Researcher: The target is an SHSP domain-containing protein from Pseudomonadota: MRYRDPRAWMLAEAVEMLYSADQLQRQFFQIGHVDNAPCWEPPVDMYENEHELGLLIALPGVAPERFQVSLEAQAIVVRGERTFGASLGKGAILRLEIPYGRFERRIGLPDVGYEIADMQFENGCLRLHLEQRI

The starting nanobody, numbered sequentially along its chain, is: QVQLQESGGGLVQAGGSLRLSCAVSGSIFEILRMDWYRQAPGKQRELVASLTRSGRTNYADSVKGRFTITRDNAKNTVYLQMNSLKPEDTAVYYCHALLMRGGIVSGDNQYWGQGTQVTVSS

The predicted pose of the binder on its target:
């Protein structure tokens, strides 16, 4: 099931962060269940060319040792965690828009039989190249 | 433990040729990408050639048409054939690999060799 509205997801993530800090209102936003910790979904671009797929996945501020990629029969799964960096201790959060914490995105592929052919991680972006076996 | 071992460096005359080798050894793995980098004294390390699992290659503009990267999968070894060498090719050349294990690619699954010196005399 794909996410309907990326802006709604970002808003839900922001509310979850405020909830962690301030015990905020629950009646206005759909936040993940208490027994299922919030899990943000990285944005993804996908391009197709005959038997090839390119994926570009935004992992802003994610250290290389904090993510991994796996291939299912018809999906790519990206999992990991973005840790919150050092902060001002007792300072107030004035703006918090880049998601942090655990993330997972299952990215459906248009067909079966793809394999990971290359991976590059640069500038907070994960670039995957997939090729379909014949 | 994964280890990359370069060999084949040395001194060569301008216009000459040299072939570098990088053997990959260690635990069970699949090689996703192999690269050659180089670093001249006082300069930043730069990508020279890259070879993906599917066979795609990429070369720095300064070496296109002169250098060729190839791989022997049976030996888990990558080669850099360097032809028409110039004094500006003088540098320490490093082998670099990106690995996959059990169908999983971690973002920190990169490995570097110790480097091998290539010196091109005029």
């Amino acid at each position: 099931m794909r996410y309907r509205d990326p802006r709604a997801w970002m808003l839900a993530e922001a509310v979850e962060m405020l909830y962690s800090a301030d015990q905020l209102q629950r009646q206005f936003f759909q936040i993940g269940h208490v027994d299922n910790a919030p899990c943000w979904e990285p944005p993804v671009d996908m391009y197709e060319n005959e038997h090839e797929l390119g994926l570009l996945i935004a992992l802003p501020g994610v250290a290389p040792e904090r993510f991994q990629v796996s291939l299912e029969a018809q999906a790519i799964v990206v999992r990991g965690e973005r840790t919150f960096g050092a902060s001002l201790g007792k300072g107030a959060i004035l703006r918090l828009e880049i998601p942090y914490g655990r993330f997972e995105r299952r990215i459906g592929l248009p067909d079966v039989g793809y394999e990971i052919a290359d991976m590059q991680f640069e500038n907070g972006c994960l670039r995957l190249h997939l090729e379909q076996r014949i | 433990q994964v280890q990359l071992q370069e060999s084949g460096g040395g001194l060569v005359q301008a216009g000459g040729s040299l072939r570098l080798s990088c053997a990959v050894s260690g635990s069970i793995f699949e090689i996703l990408r192999m690269d050659w980098y180089r670093q001249a004294p006082g300069k930043q390390r730069e990508l020279v050639a890259s070879l993906t699992r599917s066979g795609r290659t990429n070369y720095a503009d300064s070496v296109k048409g002169r250098f060729t990267i190839t791989r022997d999968n049976a030996k888990n070894t990558v080669y850099l054939q360097m032809n028409s060498l110039k004094p500006e090719d003088t540098a320490v050349y490093y082998c670099h690999a990106l690995l996959m294990r059990g169908g999983i690619v971690s973002g920190d699954n990169q490995y570097w060799g110790q480097g091998t010196q290539v010196t091109v005399s005029s």

Modeller: Every structure and binding outcome here is computed, not measured.

Researcher: What do I104F and S106T together in the binder's CDR3 do to binding?

Modeller: Decline, as predicted, so neither is kept. F104 retains isoleucine's contact with target Q68 and adds S70, while T106, like serine, only grazes the target. Other contacts shift, and binder G107 loses its backbone hydrogen bond to target F67. This mutant cannot separate the two substitutions.

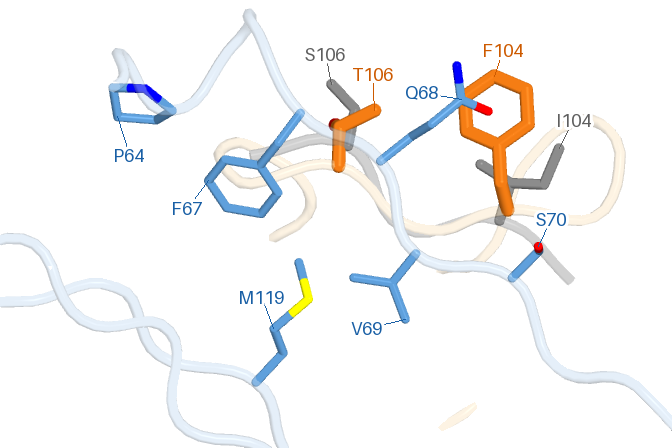
I104F and S106T near target F67, Q68 and S70, with old side chains gray, new ones orange and target residues blue. Only one of the repeated predictions is pictured each time, with dashes for its possible hydrogen bonds; the text counts only contacts that most of the models share.

Researcher: Would you class L32F, in CDR1, as affinity-enhancing, affinity-reducing or neutral?

Modeller: Strongly affinity-reducing, by prediction. Leucine rests against target I116, a hydrophobic pairing, whereas the mutant has no reliable bound structure. The rigid ring may fit that spot poorly.

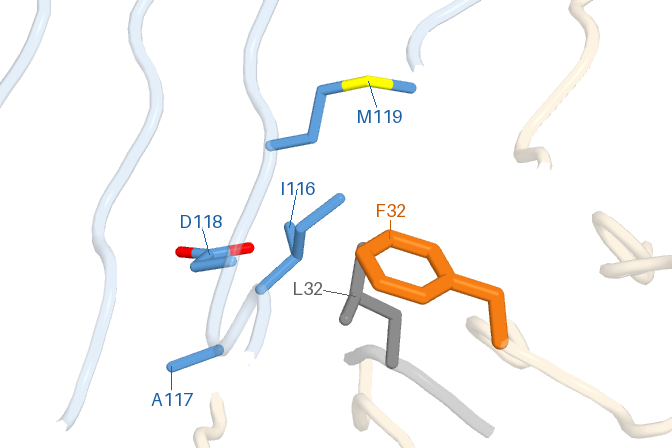
L32F beside target I116, A117, D118 and M119.

Researcher: Does L32V, combined with G107K in CDR3, damage the interface?

Modeller: Yes, predicted binding suffers badly, and no convincing complex emerges. Shorter valine may fall short of target I116, and lysine may disturb the backbone hydrogen bonds from binder G107 to target P64 and F67. Either or both could be responsible.

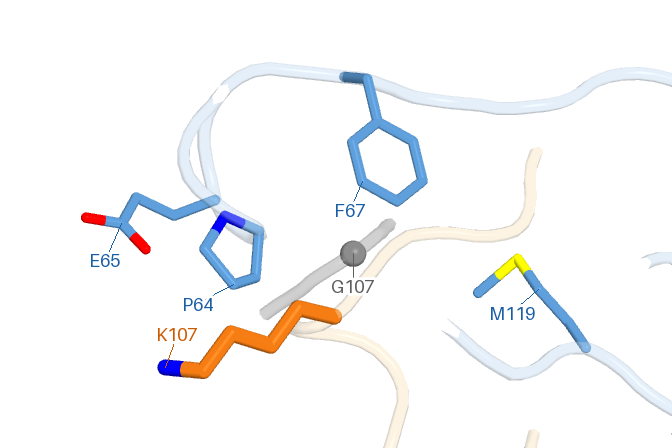
G107K beside target P64, E65, F67 and M119.

Researcher: In which direction does G107L alone push binding?

Modeller: Downward, in the prediction. Leucine packs against target P64, F67, M119 and F121, but both of glycine's backbone hydrogen bonds disappear. Having no side chain probably lets the loop lie close to the target's backbone, and the added hydrophobic contact does not compensate.

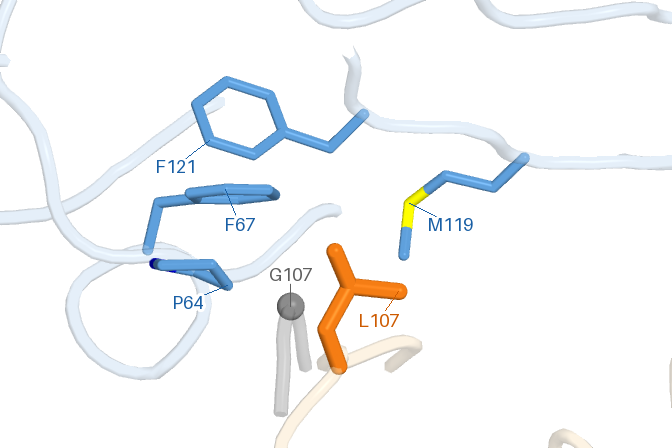
G107L among target P64, F67, M119 and F121.

Researcher: Any binding benefit from Q110N in CDR3?

Modeller: Yes, a predicted benefit, making this the best design so far. Neither amide side chain holds a steady contact with the target. Elsewhere, binder R56 gains packing on target E131 but loses a hydrogen bond to H129, and binder G107 loses its bond to target P64. These shifts don't explain the gain.

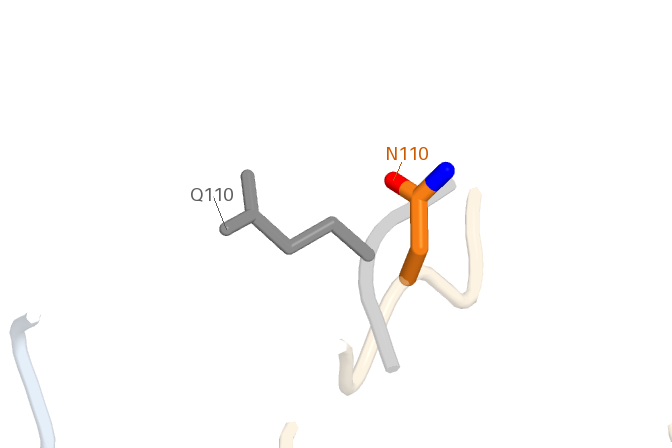
Q110N, with no target residue close enough to draw.

Researcher: Building on that, what verdict describes adding R101F and S106R in CDR3?

Modeller: Improvement, as modelled, and both are carried forward. Position 101 makes no lasting target contact before or after. R106 brushes target F67, Q68 and M119, as serine does, and also reaches E65, whose negative charge may suit arginine. Binder R56 trades its salt bridge with target E52 for a hydrogen bond to the Q132 backbone. Neither substitution can be credited alone.

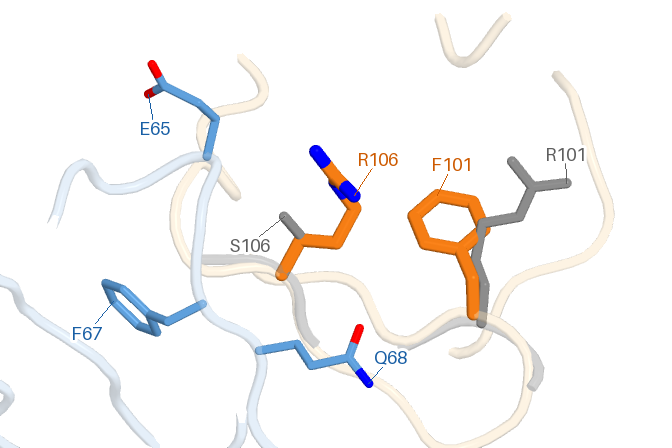
S106R and R101F, shown with target E65, F67 and Q68.

Researcher: Is L98P, at the base of CDR3, affinity-enhancing, affinity-reducing or neutral?

Modeller: It is predicted to reduce affinity sharply. Leucine packs against target D118, and proline loses that contact. Binder R56 also loses contacts with target E131 and Q132, despite a new salt bridge between binder R53 and target E115. Proline restricts the backbone and lacks an amide hydrogen, so it may distort the loop's base.

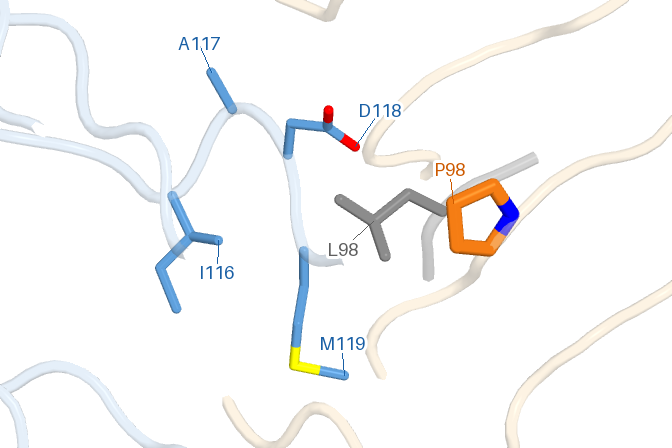
L98P near target I116, A117, D118 and M119.

Researcher: Can you tell me whether I104L harms the interface?

Modeller: No, predicted binding holds about level, so isoleucine stays. Leucine keeps the packing on target Q68 and adds S70. These polar neighbours seem indifferent to where the side chain branches.

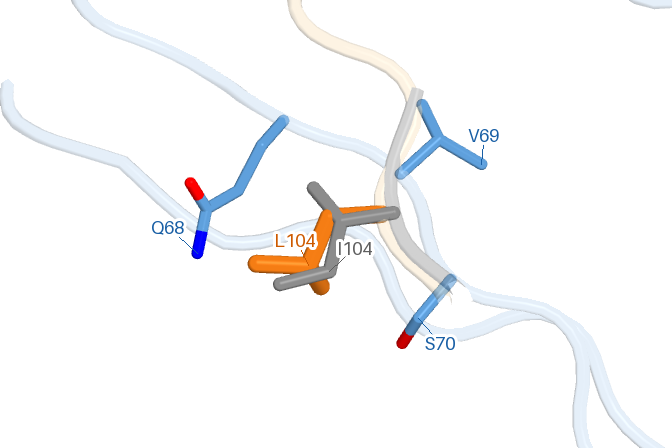
I104L beside target Q68, V69 and S70.

Researcher: Which way does I104F move binding when it is the only change to the best design so far?

Modeller: Essentially nowhere, by prediction, and it is not kept. The ring also touches target Q68 and S70, so this site appears to tolerate several hydrophobic shapes. That casts suspicion on S106T in the first mutant, though the background differs.

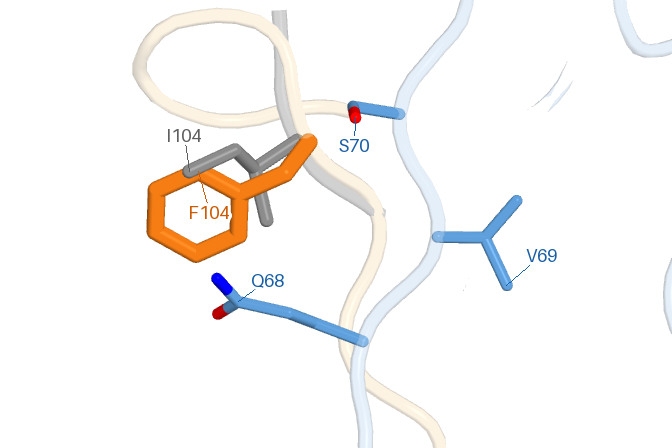
I104F beside target Q68, V69 and S70.

Researcher: Is anything gained from D108E in CDR3?

Modeller: No predicted benefit or harm, so aspartate remains. Both residues pack on target P64 and E65, but glutamate loses the backbone hydrogen bond to P64 and brings its negative charge near E65. Binder R56 regains its salt bridge with target E52, and binder R53 packs on target E115, perhaps offsetting those costs.

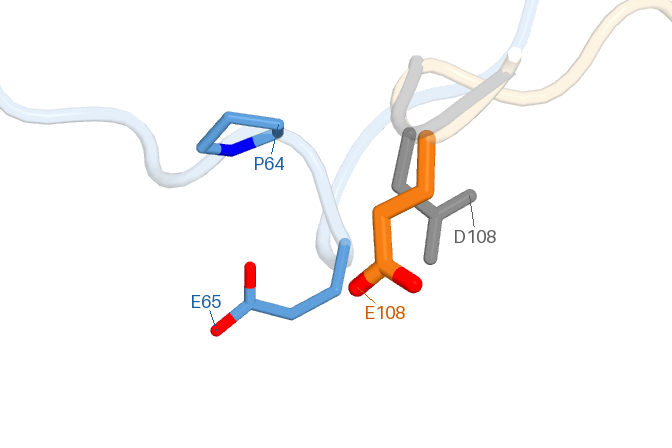
D108E beside target P64 and E65.

Researcher: Give me a verdict on the effect of R53S in CDR2.

Modeller: Improvement, by prediction, and this becomes the best design so far. Arginine hardly reaches target E115, despite their opposite charges. Serine hydrogen-bonds to E115, and its backbone bonds to target R133, although binder R56 loses its bond to target Q132. A short, well-placed hydroxyl seems to serve better here than a long, flexible cation.

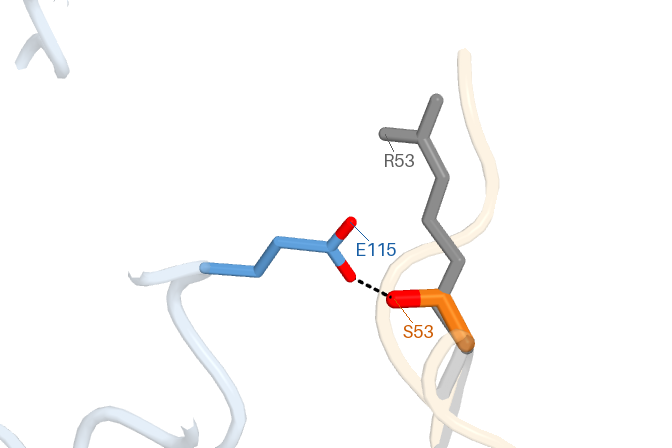
R53S beside target E115.

Researcher: How would you classify R106G: enhancing, reducing or neutral?

Modeller: Greatly reducing, in terms of predicted affinity. Arginine only skims target E65, F67, Q68 and M119, yet with glycine the binder has no dependable placement. Losing the charge or loosening the loop could matter, but such light contacts don't explain so large a drop.

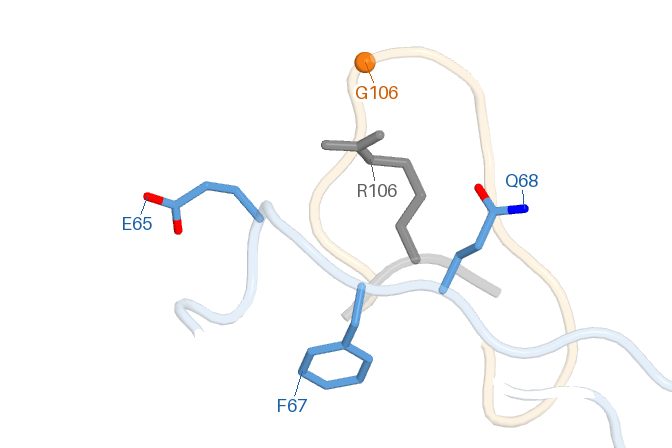
R106G laid onto the earlier design's pose, near target E65, F67 and Q68.

Researcher: Does V105F, next door, damage the interface?

Modeller: Yes, binding is expected to suffer severely. Valine packs on target M119 while its backbone hydrogen-bonds to that of target V69. With phenylalanine, no credible complex is found. The ring is probably too bulky to allow that close backbone pairing.

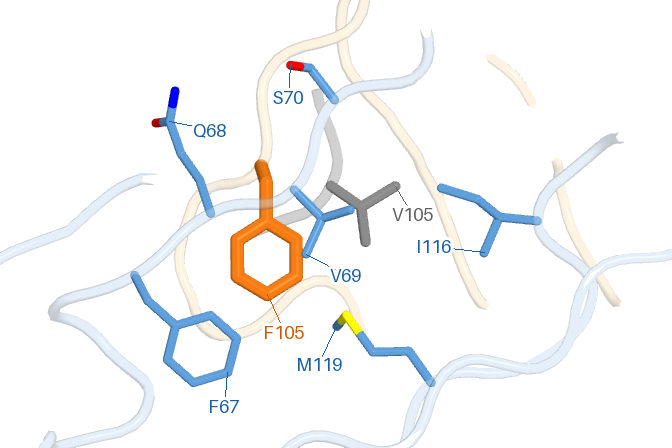
V105F laid onto the earlier design's pose, near target Q68, V69, I116 and M119.

Researcher: In which direction does R106D take binding?

Modeller: Steeply downward, as computed. Aspartate keeps none of arginine's light contacts, and binder R56 loses its salt bridge with target E131. Repulsion from target E65 is plausible, though it cannot be the whole story, since uncharged glycine also fares badly.

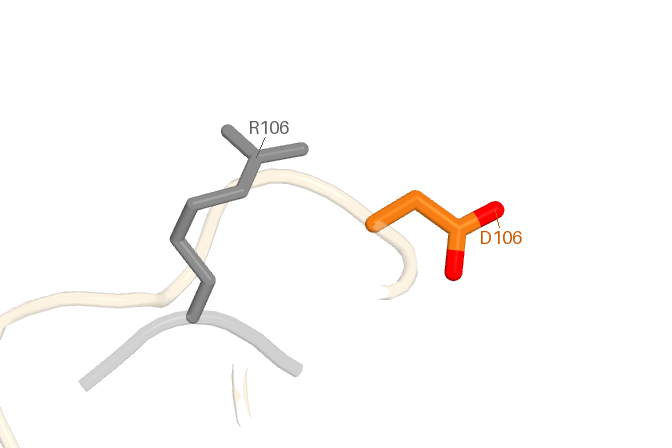
R106D with the old binder laid onto the new pose, and no target residue close enough to draw.

Researcher: Any benefit from R106T?

Modeller: None. It is a major predicted liability, leaving the bound arrangement uncertain. Threonine has neither arginine's charge nor its reach toward target E65. With glycine and aspartate, this suggests that the long, positive side chain matters more than its sparse contacts imply.

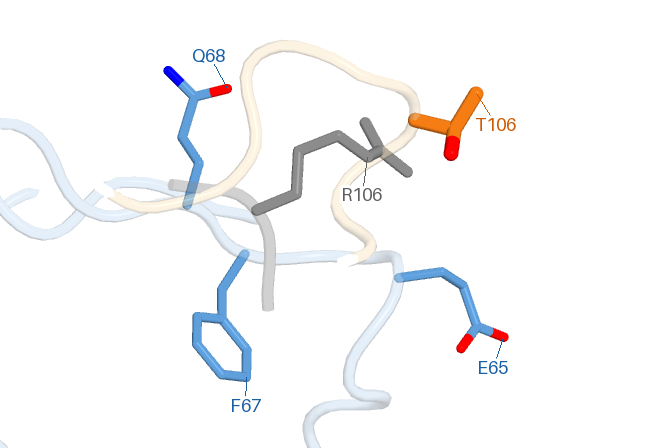
R106T laid onto the earlier design's pose, near target E65, F67 and Q68.

Researcher: And, T52N in CDR2?

Modeller: Decline, by prediction, so threonine stays. It packs on target A117 and E131 and hydrogen-bonds to E131. Asparagine keeps only the hydrogen bond, and neighbouring binder S53 loses its bond to target E115. Threonine's compact, branched shape probably supplies the packing and helps position S53.

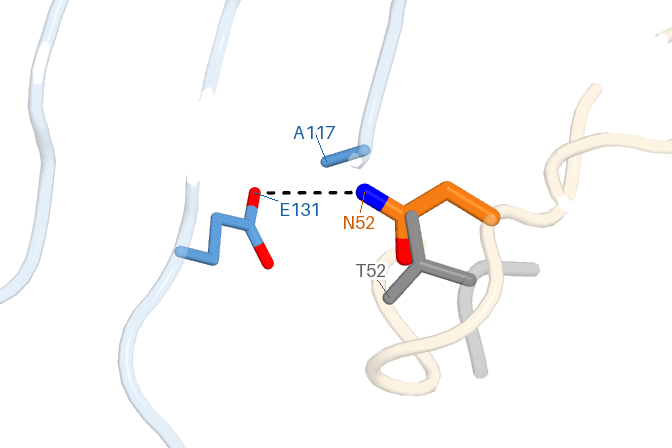
T52N beside target A117 and E131.

Researcher: Which design comes out best overall?

Modeller: The one carrying R53S, R101F, S106R and Q110N. It is predicted to bind far better than the start, with a confidently modelled interface: QVQLQESGGGLVQAGGSLRLSCAVSGSIFEILRMDWYRQAPGKQRELVASLTSSGRTNYADSVKGRFTITRDNAKNTVYLQMNSLKPEDTAVYYCHALLMFGGIVRGDNNYWGQGTQVTVSS

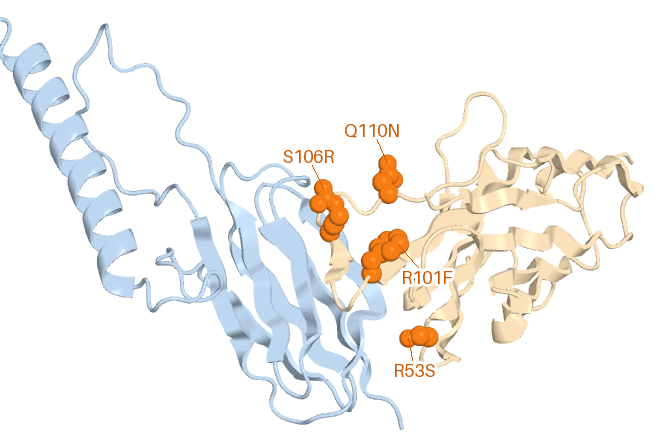
The final complex, with the target pale blue, the binder pale orange and the side chains that differ from the start as orange spheres.

Researcher: So what does this target want from a binder?

Modeller: The predictions favor polar partners for its acidic residues. Binder R33 forms a salt bridge with target D118, and binder R56 with target E52 and E131, though neither arginine is varied here. Small hydroxyl side chains fill in: binder T52 and S54 bond to target E131, and binder S53 to target E115. For packing, they favor binder L32 against target I116 and binder L98 against target D118.

In CDR3, they favor close backbone pairing, with binder V105, G107 and D108 meeting target V69, F67 and P64 respectively. That calls for a compact hydrophobic residue at 105 and glycine at 107, with arginine between them near target E65. Binder position 104 accepts isoleucine, leucine or phenylalanine, and 108 accepts either acid. F101 and N110 are retained without a clear contact role.

The predictions argue against aromatic rings at binder positions 32 and 105, asparagine at 52, proline at 98, glycine, aspartate or threonine at 106, and bulk at 107.